Mutating a minibinder against D-glycero-beta-D-manno-heptose 1-phosphate adenylyltransferase

Target enzyme: MENKKIKNINDLKKIVEKLKQENKKIVTTNGVFDILHIGHIRYLKEAKKLGDILIVGINSDFSVKNIKEPQRPLNNQDDRAEAMASLEVVDFVVIFNEPNPITFLQVMKPSIHVKGGDYKIDKIIEKDTVEKNNGKIILIPEIKGYSTTKFINNILDIYRNQ

Starting binder: MEERIRRLRRLVRELEEQGIFFIIPFAEGAYPLQDDDLFNQLLEAMREKADSEEEFEEFFDQLEGFVEDTYEAVQ

Predicted complex (target, then binder):
Amino acid sequence: MENKKIKNINDLKKIVEKLKQENKKIVTTNGVFDILHIGHIRYLKEAKKLGDILIVGINSDFSVKNIKEPQRPLNNQDDRAEAMASLEVVDFVVIFNEPNPITFLQVMKPSIHVKGGDYKIDKIIEKDTVEKNNGKIILIPEIKGYSTTKFINNILDIYRNQ
Amino acid sequence: MEERIRRLRRLVRELEEQGIFFIIPFAEGAYPLQDDDLFNQLLEAMREKADSEEEFEEFFDQLEGFVEDTYEAVQ
């Protein structure tokens, strides 16, 4: 089934330009998003609240190969993009091949770019690109509760008893 | 604890001056750290959610670590 939220970057550029003419506030985030969990969902909900349109850039399988990852993504790029596009708060998804999101951000020119707390980041490289186009960087980390550990253990116990 | 909170506020303010902003989702709310009242509300929410001082410390340690790691990343 064709997913209307998943766009190539050139088509998305045209859509975004029209949305900006309609005074829509563009919010972006990016990542591998290999295995979605509730932390990702809460993060994306908060990101969506910051504007009108939430666009998610997904690293291609090739792009992940160019990042120092200990493991390949468990899910290929098309599955990761479809899973992301299935979320109500996500308006568009684009897959990018570059090792970082700079080209994606140069094309989207968002009002707000959001980063999470799961990144192993040496530097916030997106800052100059986003700010050049009058955007902001907002960090939305997850504070994990003690009950999250208990939830995971309960899931493991359930499956062990099968 | 009061000294750790004052230090964390200074780091958040310094990061804001560099164009870096935080929104912390916690429990049923989301807290922009750059607003002192909302920062205090986050701490109150952490205390309310915590069943013990140890659990509050675990929440605070995560917040503190993230802000400190971000500060190091932009130096």

The site centres on the target's strand Lys136–Leu139 and the following loop, Ile140–Gly145, flanked by helices bearing Arg42, Glu46, Leu50 and Lys127. The binder's first strand pairs with the target strand, while its third helix covers neighbouring side chains. All structures and binding effects here are computed, not measured.

Each mutant is compared with the parent sequence, the best binder so far. Mutations are always in the binder.

1. Ile24, in the first strand, packs against target Pro141 and Ile143. Does Ile24Arg reduce the predicted hold on the target? Yes, greatly, and no reliable pose emerges. A charged side chain probably suits this nonpolar patch poorly.

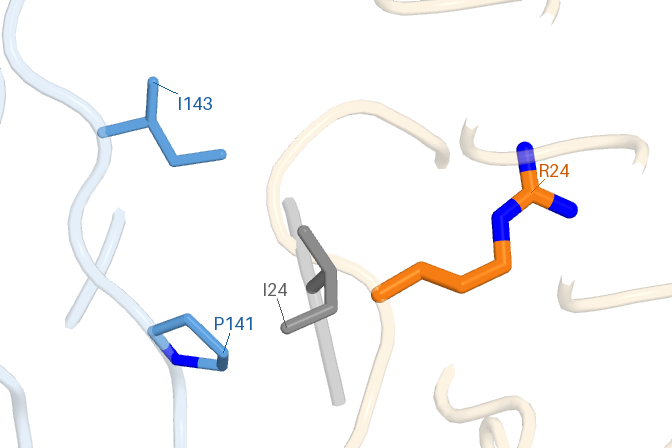
Ile24Arg near target Pro141 and Ile143, with the old side chain gray, the new one orange and target residues blue. Here and below, any dashes link polar atoms that lie close in one sampled model; the text goes by what most predictions agree on, which may be fewer bonds.

2. Ile20, in the same strand, touches target Lys127, Ile137 and Leu139. Is it correct that Ile20Val outperforms the parent sequence? Incorrect; predicted binding is on par, and the parent stays. Valine keeps Lys127 and Leu139 but loses Ile137, suggesting that a smaller branched side chain suffices.

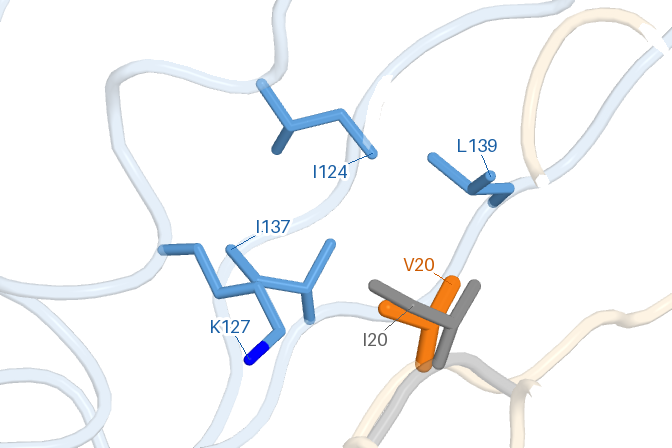
Ile20Val with target Ile124, Lys127, Ile137 and Leu139.

3. Phe21 rests on target Lys136, and Ile23 on Leu50 and Ile138; both hydrogen-bond to the target strand's backbone. Do Phe21His and Ile23Pro together render the binder less effective? Yes, far less in the prediction, which finds no convincing pose. Proline lacks a backbone NH and could break the strand pairing, though histidine may share the blame.

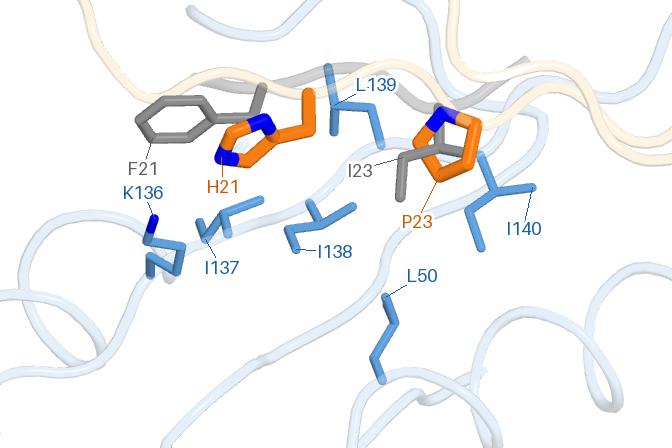
Phe21His and Ile23Pro with target Leu50 and Lys136–Ile140.

4. Gly19, in the loop before the strand, only grazes target Glu131 and Ile137. Does Gly19Pro send predicted binding up, down or leave it flat? Down. Proline grazes the same residues, but binder Ile20 loses target Lys127 and Ile137. The rigid ring may distort the entry into the strand.

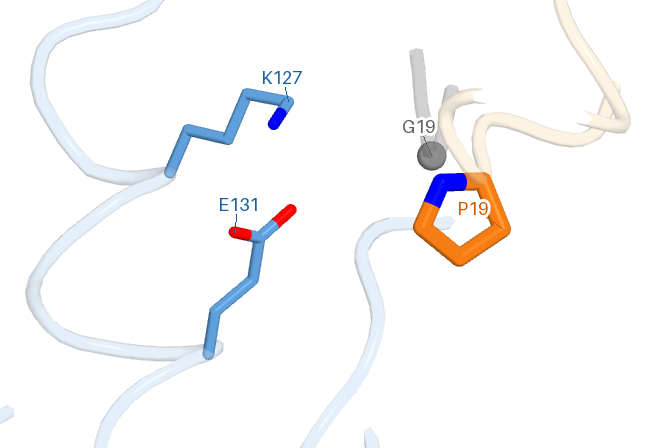
Gly19Pro with target Lys127 and Glu131.

5. Gly19 has only those glancing contacts, and Lys49, in the second helix, has no lasting ones. What is the verdict on Gly19Asn with Lys49Phe? Favourable: predicted binding improves, and this becomes the parent sequence. Asn19 hydrogen-bonds to the backbone of target Gly135 and packs on Lys136, while Phe49's backbone hydrogen-bonds to target Lys150. Either mutation could be responsible.

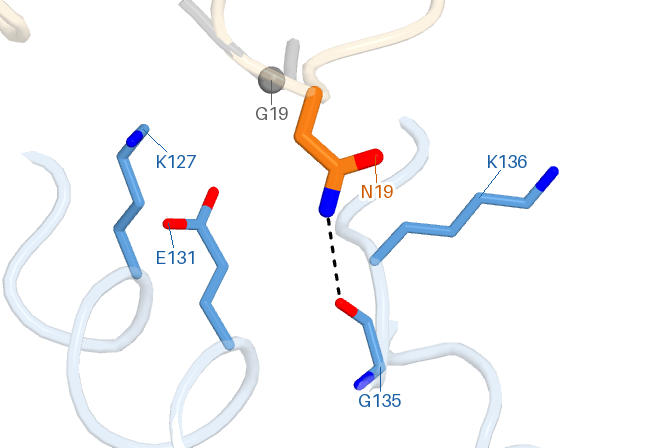
Gly19Asn with target Lys127, Glu131, Gly135 and Lys136.

6. Ile23 packs on target Leu50 and Ile138 and pairs with Leu139. Does Ile23Val loosen the modelled hold? No, it is about the same, and isoleucine stays. Valine gives up Leu50 but retains Ile138 and the backbone pairing, which probably matter more.

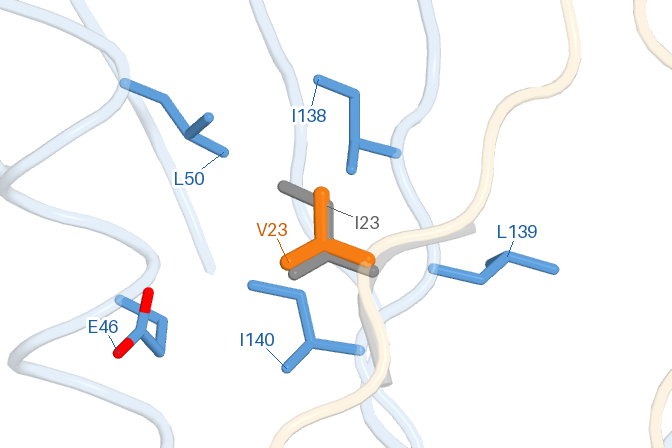
Ile23Val with target Glu46, Leu50 and Ile138–Ile140.

7. Pro25, further along the strand, lies against target Ile140. Is it correct that Pro25Arg outperforms the parent sequence? Correct; it is predicted to bind better and is carried forward. Arg25 forms a salt bridge with target Glu142, packs on Arg42, Tyr43, Glu46 and Ile140, and makes backbone hydrogen bonds with Pro141 and Ile143. It probably both extends the strand pairing and complements the nearby acids.

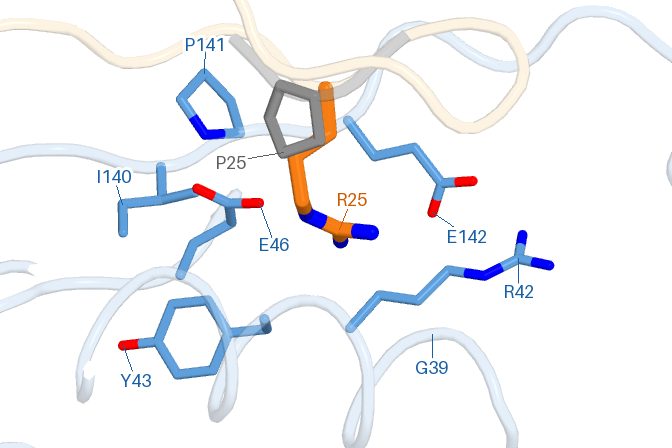
Pro25Arg with target Gly39, Arg42, Tyr43, Glu46 and Ile140–Glu142.

8. Phe66, in the third helix, covers target Pro141 and Glu142. Does Phe66Tyr render the binder less effective? No; it is predicted to be about equally effective, and phenylalanine stays. Tyrosine keeps both contacts, reaches target Gly117 and hydrogen-bonds to the Glu142 backbone, with no evident net gain.

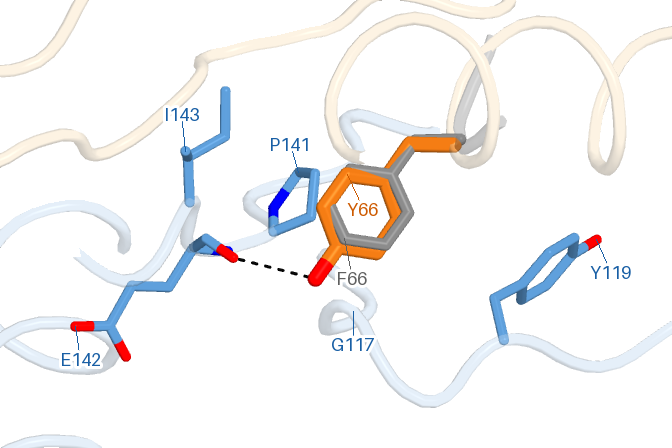
Phe66Tyr with target Gly117, Tyr119 and Pro141–Ile143.

9. Phe21 leans on target Lys136 and pairs with Ile137 and Leu139. Up, down or flat: where does Phe21Leu take predicted binding? Up, and the mutation joins the parent sequence. Leucine preserves these contacts and adds target Ile138, perhaps because it fits beside the strand more easily than a flat ring.

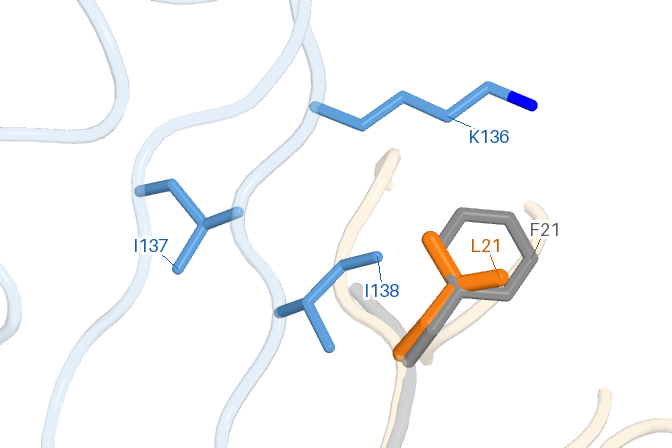
Phe21Leu with target Lys136, Ile137 and Ile138.

10. Gln18, in the first helix, brushes target Lys127 and Glu131. What is the verdict on Gln18Asp? Strongly unfavourable for predicted binding, with no dependable pose. The slight original contacts do not explain this; aspartate's short side chain or poor helix preference may contribute.

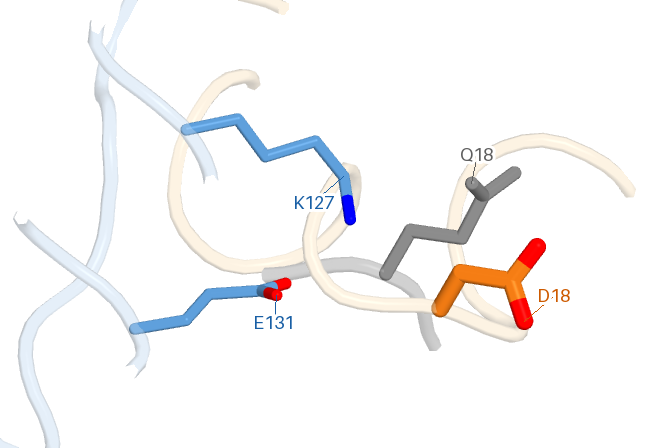
Gln18Asp laid onto the parent's pose, with target Lys127 and Glu131.

11. Arg25 packs on target Glu46 and Ile140 and forms a salt bridge with Glu142. Does Arg25Met reduce the computed hold? Yes, sharply, and the binder cannot be placed with confidence. Methionine offers length and a backbone NH but no charge, so those alone appear insufficient.

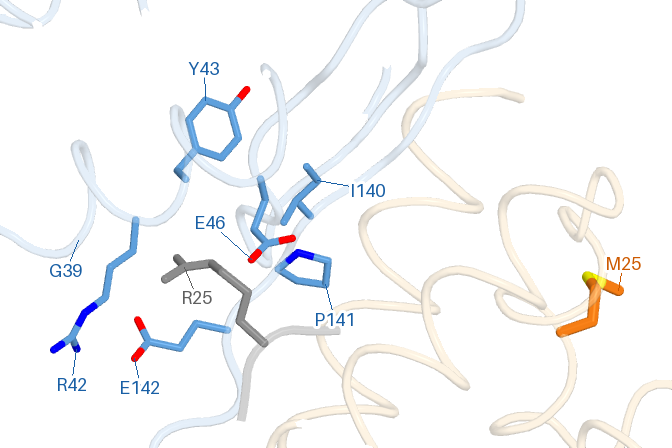
Arg25Met laid onto the parent's pose, with target Gly39, Arg42, Tyr43, Glu46 and Ile140–Glu142.

12. Ala30, in the second strand, sits against target Glu46. Is it correct that Ala30Gln outperforms the parent sequence? Incorrect; it is predicted to underperform badly, without a credible pose. There may be too little room for glutamine against the target helix.

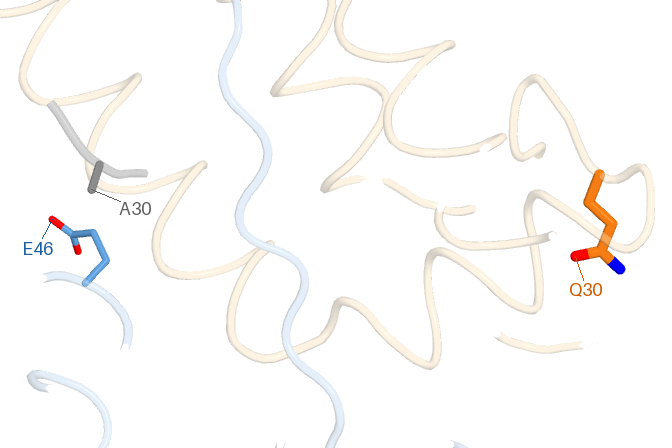
Ala30Gln laid onto the parent's pose, with target Glu46.

13. Phe66 still covers target Pro141 and Glu142, in a parent that now carries Leu21. Does Phe66Tyr render this binder less effective? Yes, far less, by prediction. The pose shifts, Tyr66 has no stable partner, and contacts with target Glu46, Ile124 and Ile140 disappear. The contacts do not explain why tyrosine was tolerated earlier, but that tolerance evidently need not transfer between backgrounds.

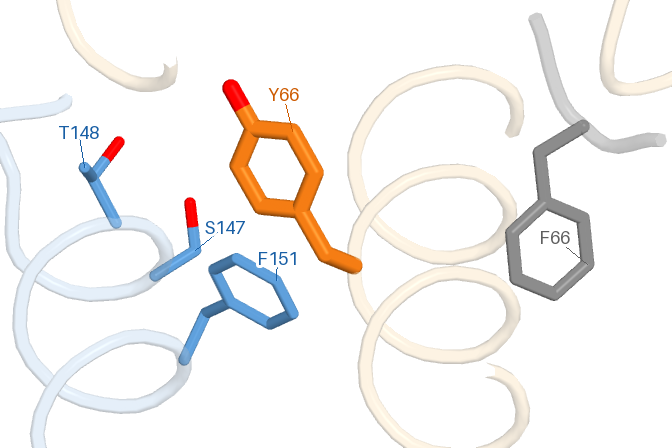
Phe66Tyr, with the parent laid onto the mutant's pose, near target Ser147, Thr148 and Phe151.

14. Phe49 now has no persistent target contact, and Leu63, in the third helix, just reaches target Ile143. With Phe49Ser and Leu63Trp, is predicted binding up, down or flat? Down. Ser49 remains unengaged and Trp63 packs on Ile143, but binder Phe59 loses Ile143 and Asn19 loses target Lys136. Tryptophan may crowd its neighbours, although the mutations cannot be separated.

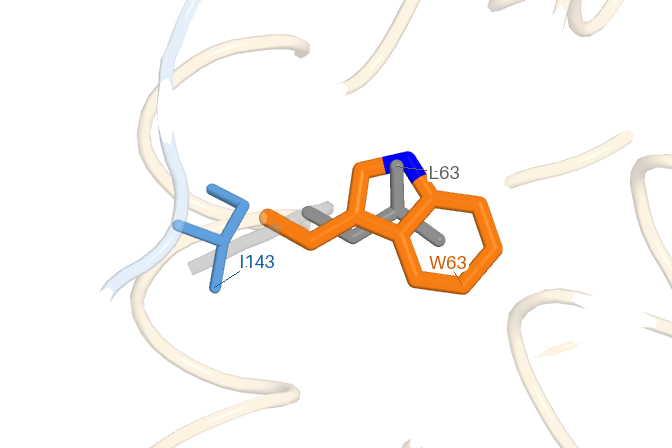
Leu63Trp with target Ile143.

15. Arg25 engages target Glu46, Ile140 and Glu142, while Thr70, in the third helix, packs on Leu139. What is the verdict on Arg25Lys with Thr70Ser? Unfavourable, with weaker predicted binding. Lys25 keeps the backbone pairing but loses Glu46 and the Glu142 salt bridge; Ser70 merely skims target Tyr119, Ile124 and Leu139. Arginine's broader charged group, threonine's methyl, or both may be missed.

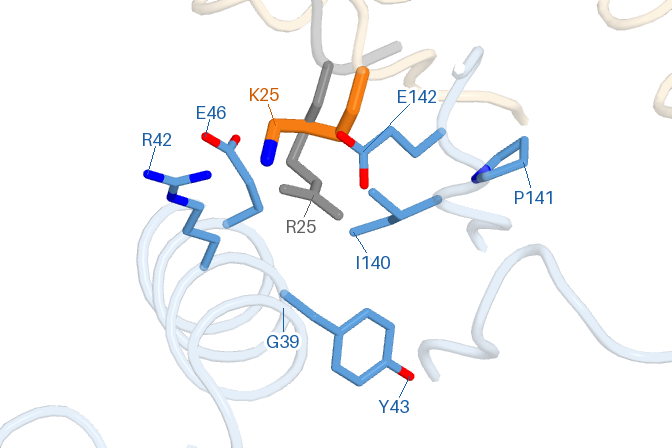
Arg25Lys with target Gly39, Arg42, Tyr43, Glu46 and Ile140–Glu142.

16. Phe66 lays its ring over target Pro141 and Glu142. Does Phe66Gly reduce the expected hold? Yes, plainly. Glycine makes no steady contact, so the loss probably reflects missing packing, and perhaps a less stable helix.

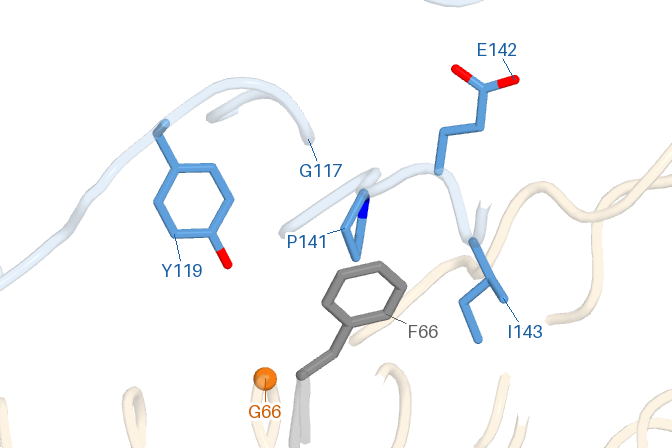
Phe66Gly with target Gly117, Tyr119 and Pro141–Ile143.

17. Gln18 lies at the fringe of target Lys127 and Glu131. Is it correct that Gln18Glu outperforms the parent sequence? Incorrect; predicted performance is on par, and glutamine stays. Glu18 forms a salt bridge with Lys127 but approaches the like-charged Glu131, and binder Glu28 loses its bridge to target Arg42. These effects may cancel. Charge alone therefore seems not to explain the aspartate result.

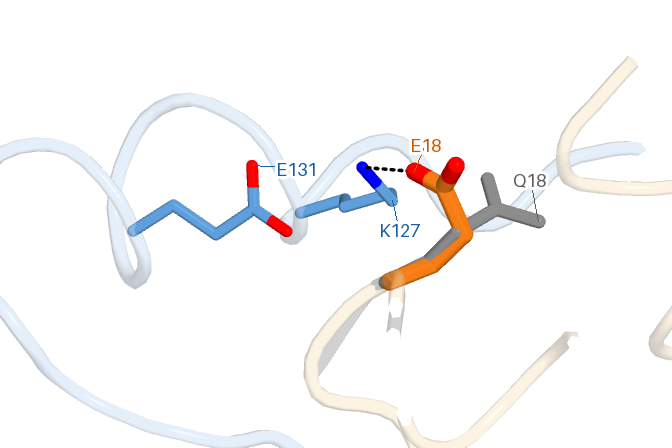
Gln18Glu with target Lys127 and Glu131.

18. Gln62, in the third helix, packs on target Ile143 and hydrogen-bonds to the Lys144 backbone. Does Gln62Leu render the binder less effective? Yes, much less in the model, which yields no trustworthy pose. Leucine's side chain cannot make that hydrogen bond, which probably helps anchor the helix to the target loop.

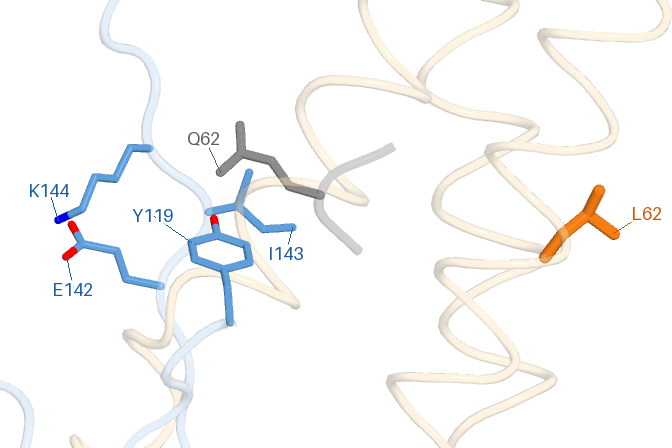
Gln62Leu laid onto the parent's pose, with target Tyr119 and Glu142–Lys144.

The best design carries Gly19Asn, Phe21Leu, Pro25Arg and Lys49Phe. It is predicted to bind far better than the starting binder, with a confidently modelled interface.

Final binder: MEERIRRLRRLVRELEEQNILFIIRFAEGAYPLQDDDLFNQLLEAMREFADSEEEFEEFFDQLEGFVEDTYEAVQ

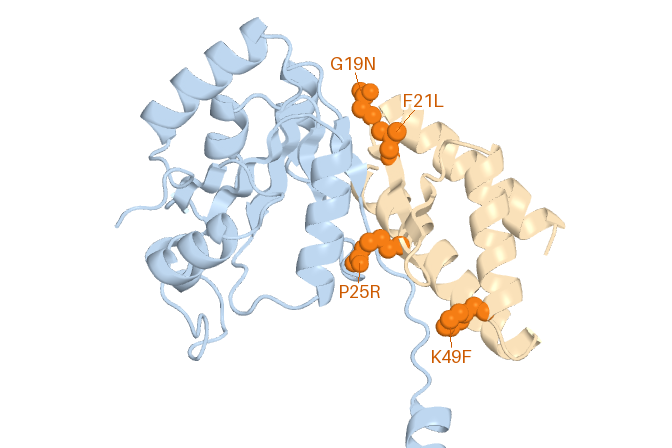
The final complex, with the target pale blue, the binder pale orange and side chains that differ from the start as orange spheres.

Against this target, the predictions favor an unbroken binder strand, with positions 21, 23 and 25 pairing with the target backbone from Ile137 to Ile143. Its side chains are best kept mostly aliphatic: isoleucine or valine at 20 and 23, leucine at 21 beside target Ile138, and isoleucine at 24 against Pro141 and Ile143. Position 25 favors arginine, for its salt bridge to target Glu142 and packing on Glu46.

Around the strand, the predictions favor a small residue at binder position 30, glutamine at 62 for the target's Lys144 backbone, and phenylalanine at 66 over Pro141. Asn19, which in the final model hydrogen-bonds to target Glu131 and Ile137, is worth keeping with Phe49, though their separate contributions are unknown. The predictions argue against proline at 19 or in the paired strand, aspartate at 18, arginine at 24, methionine at 25, glutamine at 30, leucine at 62, and glycine or, in the final background, tyrosine at 66.